Researcher: The target is a Kunitz family trypsin and protease inhibitor protein from Pentapetalae.

Target sequence: MQFKTSTHKMKTILLLILFSTASLSLGQPSPDAVRDIDGNLVRSGTEYYILPVFRGRGGGVTLAPTRNESCPLDVVQEGFELDDGLPLTFTPVDPKKGVIRESTDLNIIFSASSICIQSNVWMLEEYEGQRIISGRGTAGNPGGETISNWFKIEKYENGYKLVYCPTVCDLCRPVCGDIGVVFAENGSRRLAISDVPFKIKFRKA

Starting minibinder: MRLAPFPVFVFPASPELTPDEIREAIAEAARRLRAEGYPRAREDNILVRYRPLGPDRGEIEVIRARVPD

This is the structural model for those sequences.
Amino acid sequence: MQFKTSTHKMKTILLLILFSTASLSLGQPSPDAVRDIDGNLVRSGTEYYILPVFRGRGGGVTLAPTRNESCPLDVVQEGFELDDGLPLTFTPVDPKKGVIRESTDLNIIFSASSICIQSNVWMLEEYEGQRIISGRGTAGNPGGETISNWFKIEKYENGYKLVYCPTVCDLCRPVCGDIGVVFAENGSRRLAISDVPFKIKFRKA
Amino acid sequence: MRLAPFPVFVFPASPELTPDEIREAIAEAARRLRAEGYPRAREDNILVRYRPLGPDRGEIEVIRARVPD
């Protein structure tokens, strides 16, 4: 009597057990911390500039009118490489977290006021066939009513990228995308959903 | 559009920044820019920030201005 089939079944079962055990043993690692250009942790409530990794192609991130109207202000890249844009803060969905981590839901808020009297919280909205970012968002209140106000930072090559893929509403089906620089008809460098991510770094203000 | 030179316009402000204080600071910054050789300076291209100086007072600082060429 030969029991070769028994040996083959044992190898298959052992592989499944080892694969399952290995998955359970590894657990769920915490996402990596986001770091600034000096290698320091990026912290909630601290002010930063969002700068391009390739500074020869425009400057930092700021607010400007882009719609042939005075208001609202939209999130744009500065046209001149020496212009760092505006300081901003990151606020995690859990307000008790002090360290900003990759793949976590964030509000992004400019530390500035304008004649438009808008919150300057980042919000994804559709305008003229583009999915652009305005300064008309609302901070906090995670869920369906704020689904457009949440962004993530992801590692991207030798820098970071911004991503719209909120996970604050289980019943929502947001259309995810990377944030890049898309030109408006008037030449403004809008931050918008794009197939070409805007590669960024952070400098403490 | 071009950034104005970094003028330091600072205006007294209450400890709690109000929309009316923001509007007045921006209007005054635009007036000063026009007087300084930027006759097409616009309020919608000026940004301000509150600077606390103590528990009972602060300042509104003009942090950005863009003007048409």
């Amino acid at each position: 009597m030969q029991f070769k089939t028994s040996t083959h079944k044992m190898k298959t079962i052992l592989l499944l057990i080892l694969f399952s055990t290995a998955s359970l043993s590894l657990g769920q690692p915490s996402p990596d911390a986001v770091r600034d250009i000096d290698g320091n942790l990026v912290r909630s409530g601290t002010e930063y500039y969002i700068l391009p990794v390739f500074r020869g192609r425009g400057g930092g991130v700021t607010l400007a009118p882009t719609r042939n109207e005075s208001c609202p202000l939209d999130v744009v890249q500065e046209g001149f490489e020496l212009d760092d844009g505006l300081p901003l803060t990151f606020t995690p969905v859990d307000p008790k977290k002090g360290v900003i981590r990759e793949s976590t839901d964030l509000n992004i808020i400019f530390s500035a006021s304008s004649i438009c009297i808008q919150s300057n919280v980042w919000m994804l909205e559709e305008y003229e066939g583009q999915r652009i970012i305005s300064g008309r968002g609302t901070a906090g209140n995670p869920g369906g009513e704020t689904i457009s106000n949440w962004f993530k930072i992801e590692k991207y090559e030798n820098g970071y990228k911004l991503v719209y893929c909120p996970t604050v509403c289980d019943l929502c089906r947001p259309v995810c995308g990377d944030i890049g620089v898309v030109f408006a008809e008037n030449g403004s460098r809008r931050l918008a959903i794009s197939d070409v991510p805007f590669k960024i770094k952070f400098r403490k203000a | 559009m071009r950034l104005a030179p970094f003028p330091v316009f600072v205006f007294p402000a209450s400890p709690e920044l109000t929309p009316d204080e923001i509007r007045e600071a921006i209007a005054e910054a635009a007036r000063r820019l026009r007087a300084e050789g930027y006759p097409r300076a616009r309020e919608d291209n000026i940004l301000v920030r509150y600077r606390p100086l103590g528990p009972d007072r602060g300042e509104i600082e003009v942090i950005r201005a863009r003007v048409p060429d």

Modeller: All structures and binding effects here are computed, not measured.

Researcher: So if I introduce L17→A/R64→D into the binder, does binding go down?

Modeller: Yes, predicted binding drops. On strand 3, R64 forms a salt bridge with target E78, whereas aspartate puts a like charge there and probably repels it. Loop residue L17 has only a glancing contact with target S113 to lose. Binder L3 also leaves target D83.

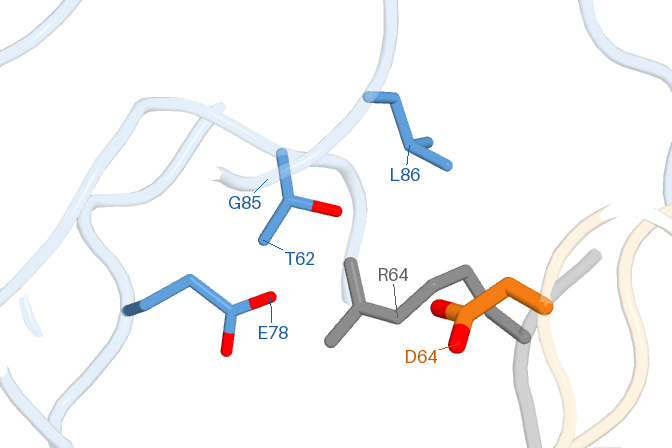
R64→D near target E78, G85 and L86, with the old side chain gray, the new one orange and target residues blue. In every panel, a dashed line is a polar contact in that particular model; the text goes by what most predictions agree on, which may be fewer bonds.

Researcher: How would I22→K/V48→S change engagement with the target?

Modeller: It greatly weakens predicted engagement, leaving no reliable pose. On helix 1, I22 rests against target S113 and I117, while V48 on strand 2 makes a backbone-to-backbone hydrogen bond with target S113. Polar replacements may undermine the packing around that bond.

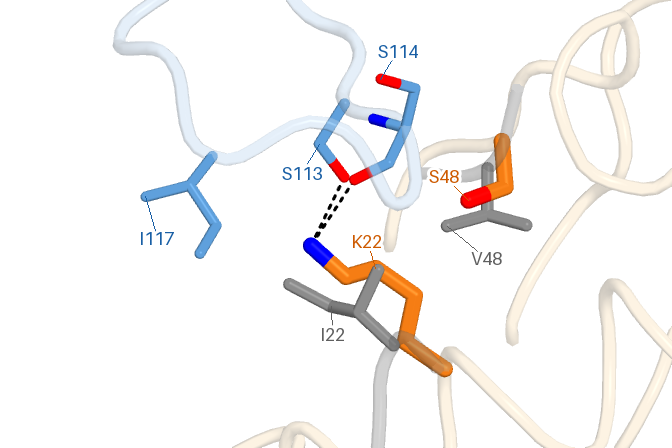
I22→K/V48→S beside target S113, S114 and I117.

Researcher: Is the D44→L/I63→V mutant a stronger binder than the working design?

Modeller: No, it is predicted to be weaker. Leucine at loop position 44 still meets target S70 but cannot supply aspartate's hydrogen bond. On strand 3, the shorter V63 loses target A112 and only grazes target L86. Either loss could matter.

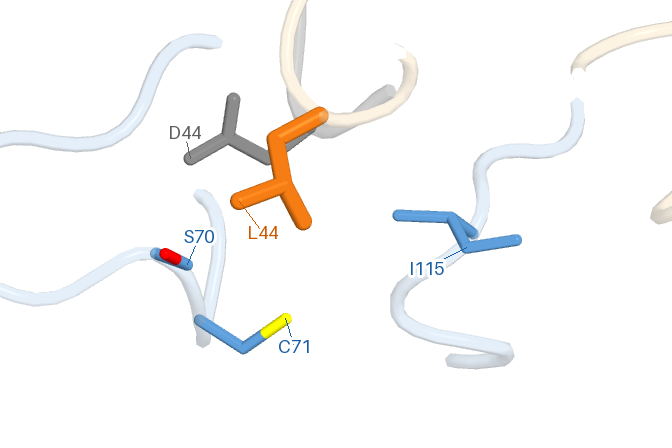
D44→L beside target S70, C71 and I115.

Researcher: What verdict would you give P19→L/R49→Y?

Modeller: Very unfavourable; computed binding falls sharply, and the binder cannot be placed with confidence. P19 on helix 1 sits against target I117, and R49 on strand 2 pairs with target E47. Tyrosine lacks the charge for that salt bridge, which may be part of the cost.

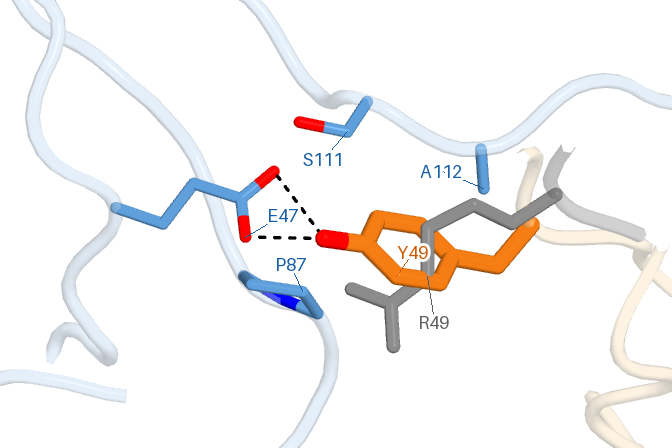
R49→Y near target E47, P87, S111 and A112.

Researcher: Can you tell me whether L3→K/I22→T improves or worsens binding?

Modeller: It worsens predicted binding. Lysine at loop position 3 gives up leucine's contact with target D83, despite its complementary charge. The smaller, more polar T22 loses target I117 and only brushes target S113 and S114, suggesting that nonpolar bulk is useful here.

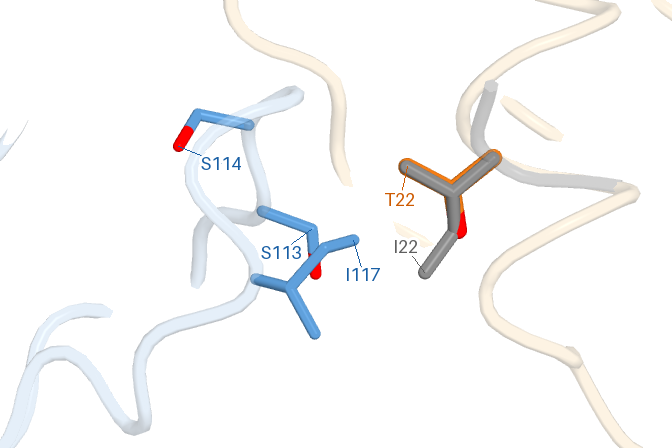
I22→T beside target S113, S114 and I117.

Researcher: Does R49→Y/R64→N improve affinity?

Modeller: No, expected affinity drops steeply, with no dependable pose. The arginines form salt bridges with target E47 and E78 respectively, and both replacements are neutral. Both mutants containing Y49 fare very badly, which casts suspicion on that swap without isolating it.

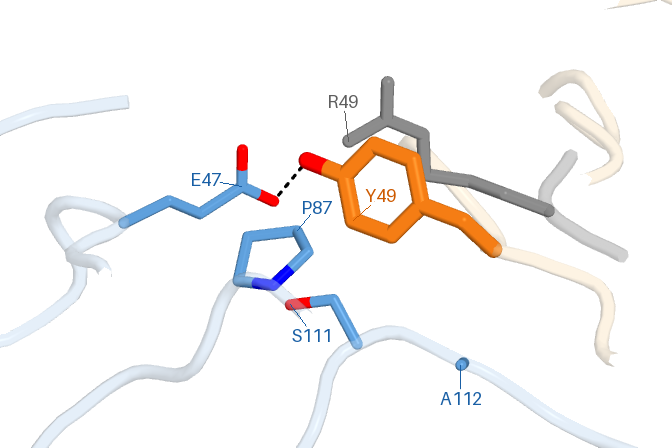
R49→Y with target E47, P87 and S111.

Researcher: If I introduce I22→L/D44→N, does binding go down?

Modeller: Yes, it is predicted to fall. L22 keeps target S113, but both it and binder P19 lose target I117, so side-chain shape seems to matter. N44 stays against target S70 without the hydrogen bond, perhaps because an amide is a weaker acceptor than a carboxylate.

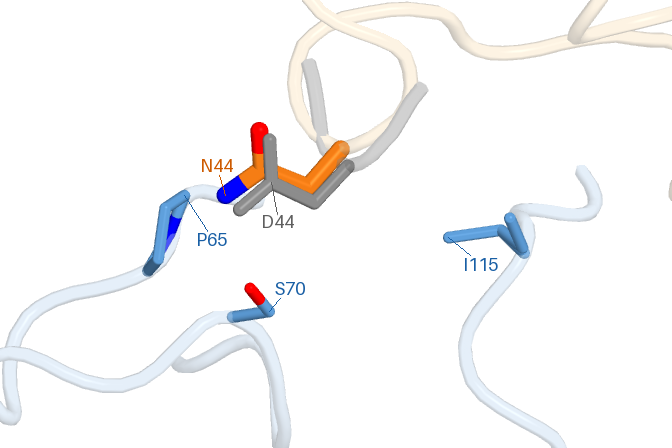
D44→N beside target P65, S70 and I115.

Researcher: How would P19→F/V48→N change engagement?

Modeller: Modelled engagement is far weaker, and the pose becomes uncertain. Phenylalanine may be too bulky where proline meets target I117. Asparagine favours strands less than valine does, so it could unsettle the backbone pairing with target S113.

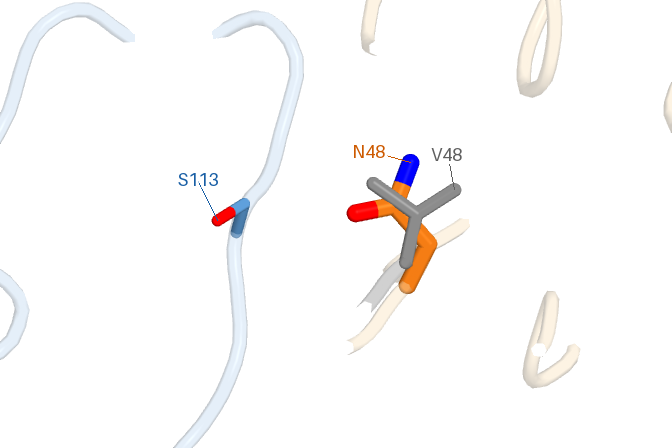
V48→N beside target S113.

Researcher: Is D44→G/R49→H stronger than the working design?

Modeller: No, weaker in the predictions, and without a trustworthy pose. Glycine has no side chain to hydrogen-bond with target S70, and histidine, shorter than arginine and mostly neutral, is probably a poor partner for target E47. The starting sequence remains the working design.

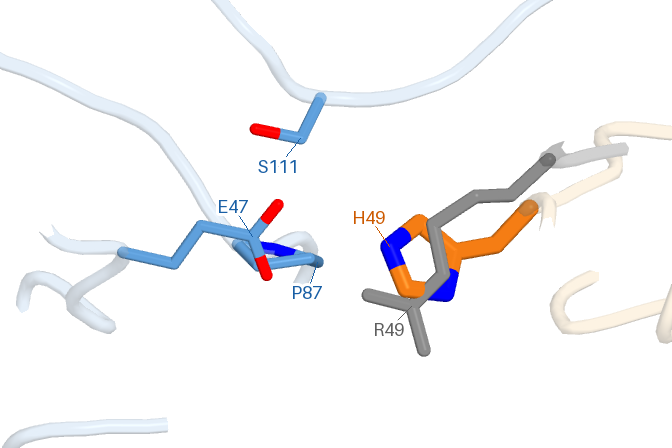
R49→H near target E47, P87 and S111.

Researcher: What is your verdict on A41→I/N45→Y?

Modeller: Favourable; predicted binding rises, and this becomes the working design. Loop residue N45 only skims target P65, whereas tyrosine packs against it, as aromatic rings often do with proline. Position 41 has no stable target contact either way, though its swap may still contribute.

Elsewhere, binder M1 gains target F80, and R64 hydrogen-bonds to the backbone of target L63. Binder I63 loses target A112, and R64 and R66 lose their salt bridges to target E78.

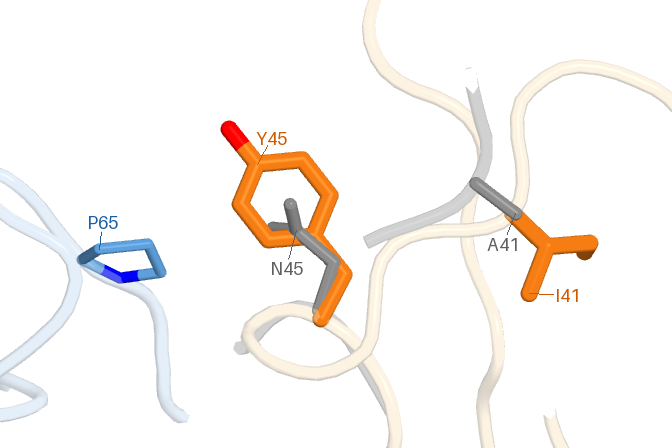
A41→I/N45→Y with target P65.

Researcher: Does E43→Y/V48→E improve or worsen binding?

Modeller: It worsens computed binding severely, and no convincing pose emerges. In the working design, loop residue E43 lies against target I115, where a tyrosine may fit poorly. Glutamate at 48 may bury a charge beside the backbone bond to target S113.

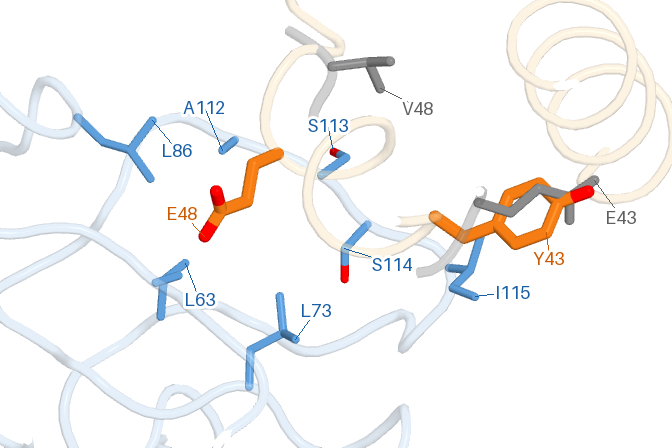
E43→Y/V48→E laid onto the earlier design's pose, near target S113, S114 and I115.

Researcher: Could you tell me whether D44→E/Y50→H improves affinity?

Modeller: Yes, predicted affinity improves, and both swaps join the working design. Glutamate keeps the hydrogen bond to target S70 and, being one carbon longer, also reaches target P65. That plausibly helps, although an indirect effect of position 50 on strand 2, which holds no steady target contact, cannot be excluded.

Binder R64 regains target E78 and bonds to the backbone of target G85, while R23 shifts from target I117 to I115. Binder M1 and R49 lose their packing against target F80 and S111 respectively.

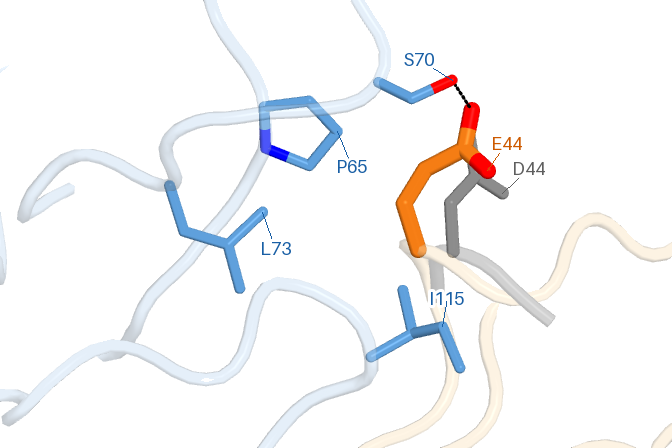
D44→E beside target P65, S70, L73 and I115.

Researcher: So if I introduce L47→T/I63→Y, does binding go down?

Modeller: Yes, a large drop is predicted. L47 on strand 2 and I63 both lean on target L86. Threonine keeps that contact but loses target S114, and tyrosine moves to target P87. Binder R64 also loses target E78 and G85. This patch seems to prefer the original aliphatic pair.

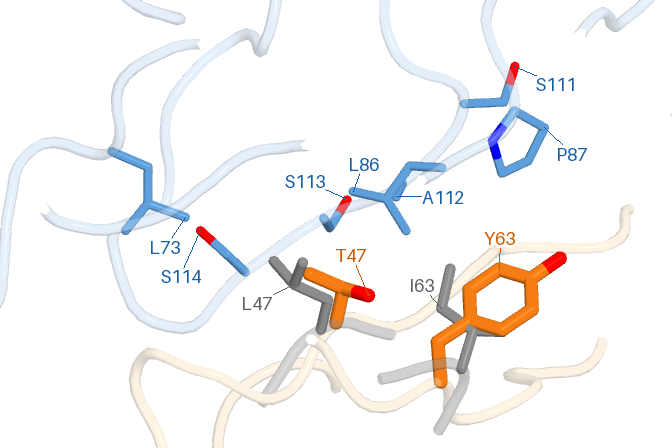
L47→T/I63→Y near target L86, P87 and S114.

Researcher: What would E44→F/R66→K do to engagement?

Modeller: It is expected to weaken greatly, with no well-defined pose. Phenylalanine cannot replace glutamate's hydrogen bond to target S70. Loop residue R66 again pairs with target E78 in the working design, and lysine keeps the charge but may lack the reach.

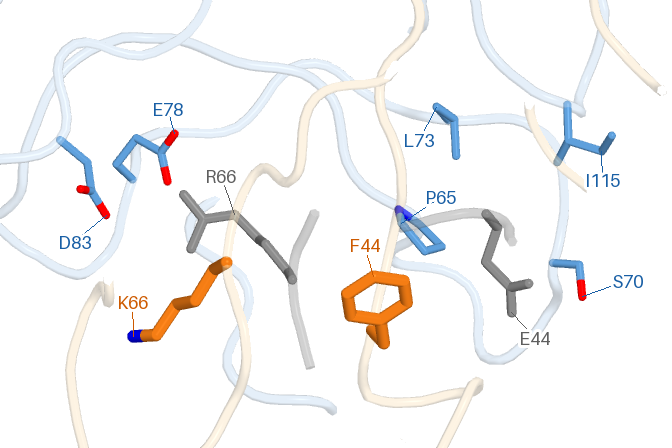
E44→F/R66→K laid onto the earlier design's pose, near target P65, S70 and E78.

Researcher: Is the R23→K/E44→K mutant stronger than the working design?

Modeller: No, it is modelled as weaker. On helix 1, K23 keeps target I115 and adds target I117. K44 still lies against target P65 and S70 but loses the hydrogen bond. With packing preserved, that bond or the reversed charge is the likelier cause.

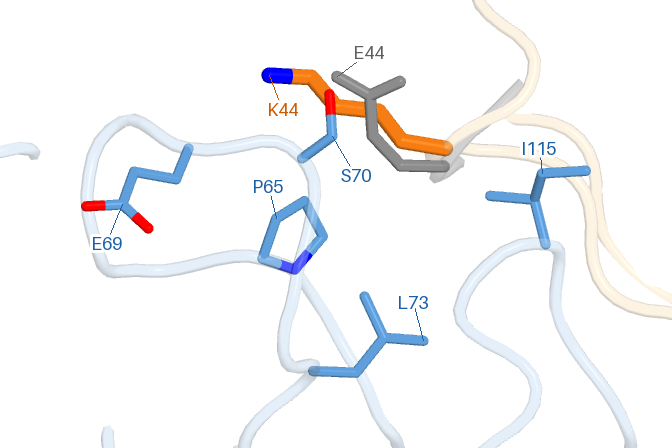
E44→K beside target P65, E69 and S70.

Researcher: What verdict would you give F9→L/R64→A?

Modeller: Favourable; computed binding goes up, and both swaps are kept. The contacts do not explain it. Position 9 on strand 1 makes no lasting target contact before or after. Alanine gives up arginine's salt bridge to target E78 and hydrogen bond to target G85, and scarcely reaches target L86. Those interactions appear dispensable here.

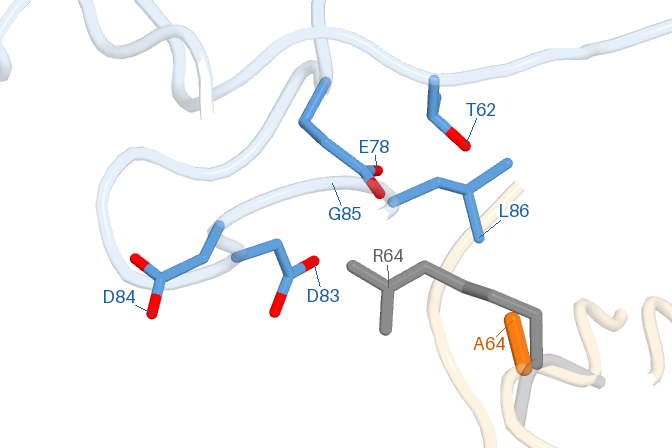
R64→A near target E78, G85 and L86.

Researcher: Can you tell me whether E44→D/Y45→D improves or worsens binding?

Modeller: It worsens predicted binding. D44 retains the hydrogen bond to target S70, but neither aspartate packs against target P65, and binder E43 loses target I115. This supports the idea that covering the proline matters.

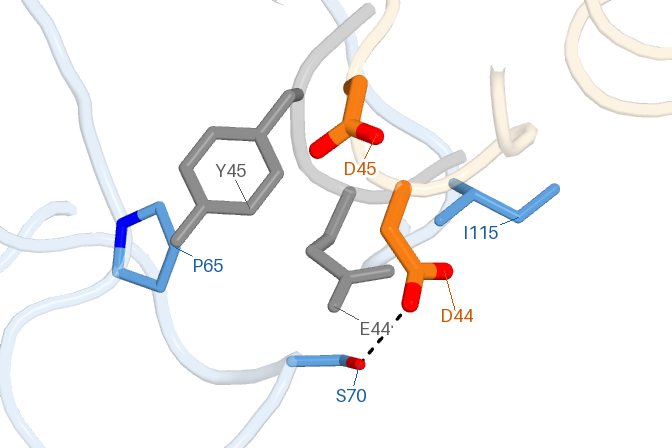
E44→D/Y45→D near target P65, S70 and I115.

Researcher: Does E44→G/R66→P improve affinity?

Modeller: No, predicted affinity falls a long way, and the placement is unreliable. Glycine removes the side chain that meets target P65 and S70. Proline cannot reproduce R66's hydrogen bond to target T62 or salt bridge to target E78. Both could also distort their loops.

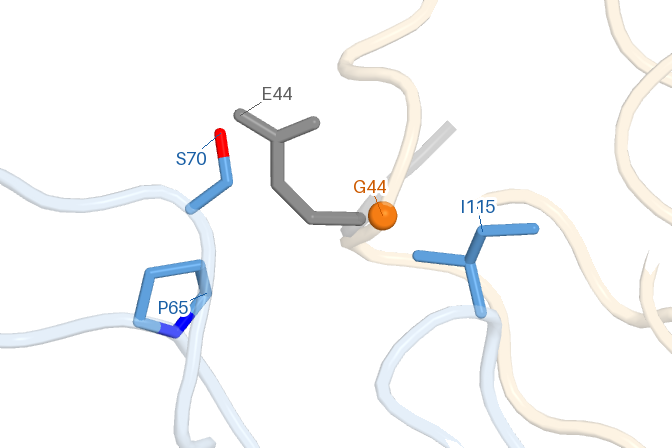
E44→G laid onto the earlier design's pose, near target P65, S70 and I115.

Researcher: Which design is best overall?

Modeller: The one carrying F9→L/A41→I/D44→E/N45→Y/Y50→H/R64→A. It is predicted to bind far better than the start, with a confidently modelled interface.

Final sequence: MRLAPFPVLVFPASPELTPDEIREAIAEAARRLRAEGYPRIREEYILVRHRPLGPDRGEIEVIAARVPD

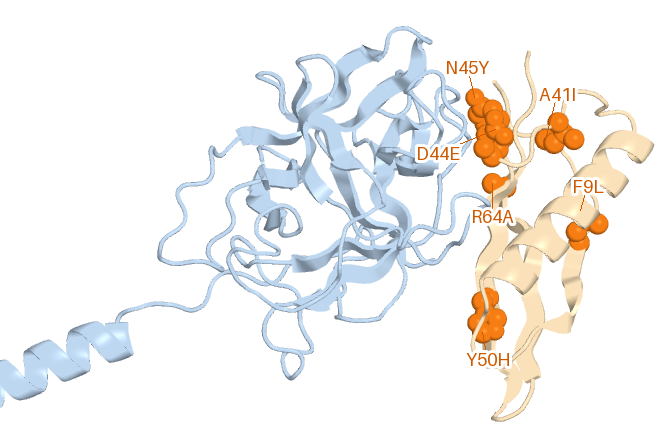
The final complex, with the target pale blue, the binder pale orange and side chains that differ from the start as orange spheres.

Researcher: What does this target want from a binder?

Modeller: The predictions favour close packing along the target loop from S113 to I117, supplied by binder P19, I22, R23, I26 and E43, with V48 pairing its backbone to target S113. They favour aliphatic side chains at binder 47 and 63 against target L86, and leucine at 3 against target D83. Glutamate at binder 44 and tyrosine at 45 cover target P65 while keeping the hydrogen bond to target S70. Arginines at binder 49 and 66 meet target E47 and E78, whereas 64 can be small and neutral.

They disfavour polar swaps at binder 22, 47 and 48, larger residues at 19, losing the acid at 44 or the arginine at 49, and placing an acid beside target E78. Because every mutant pairs two swaps, each preference for a single position remains an inference.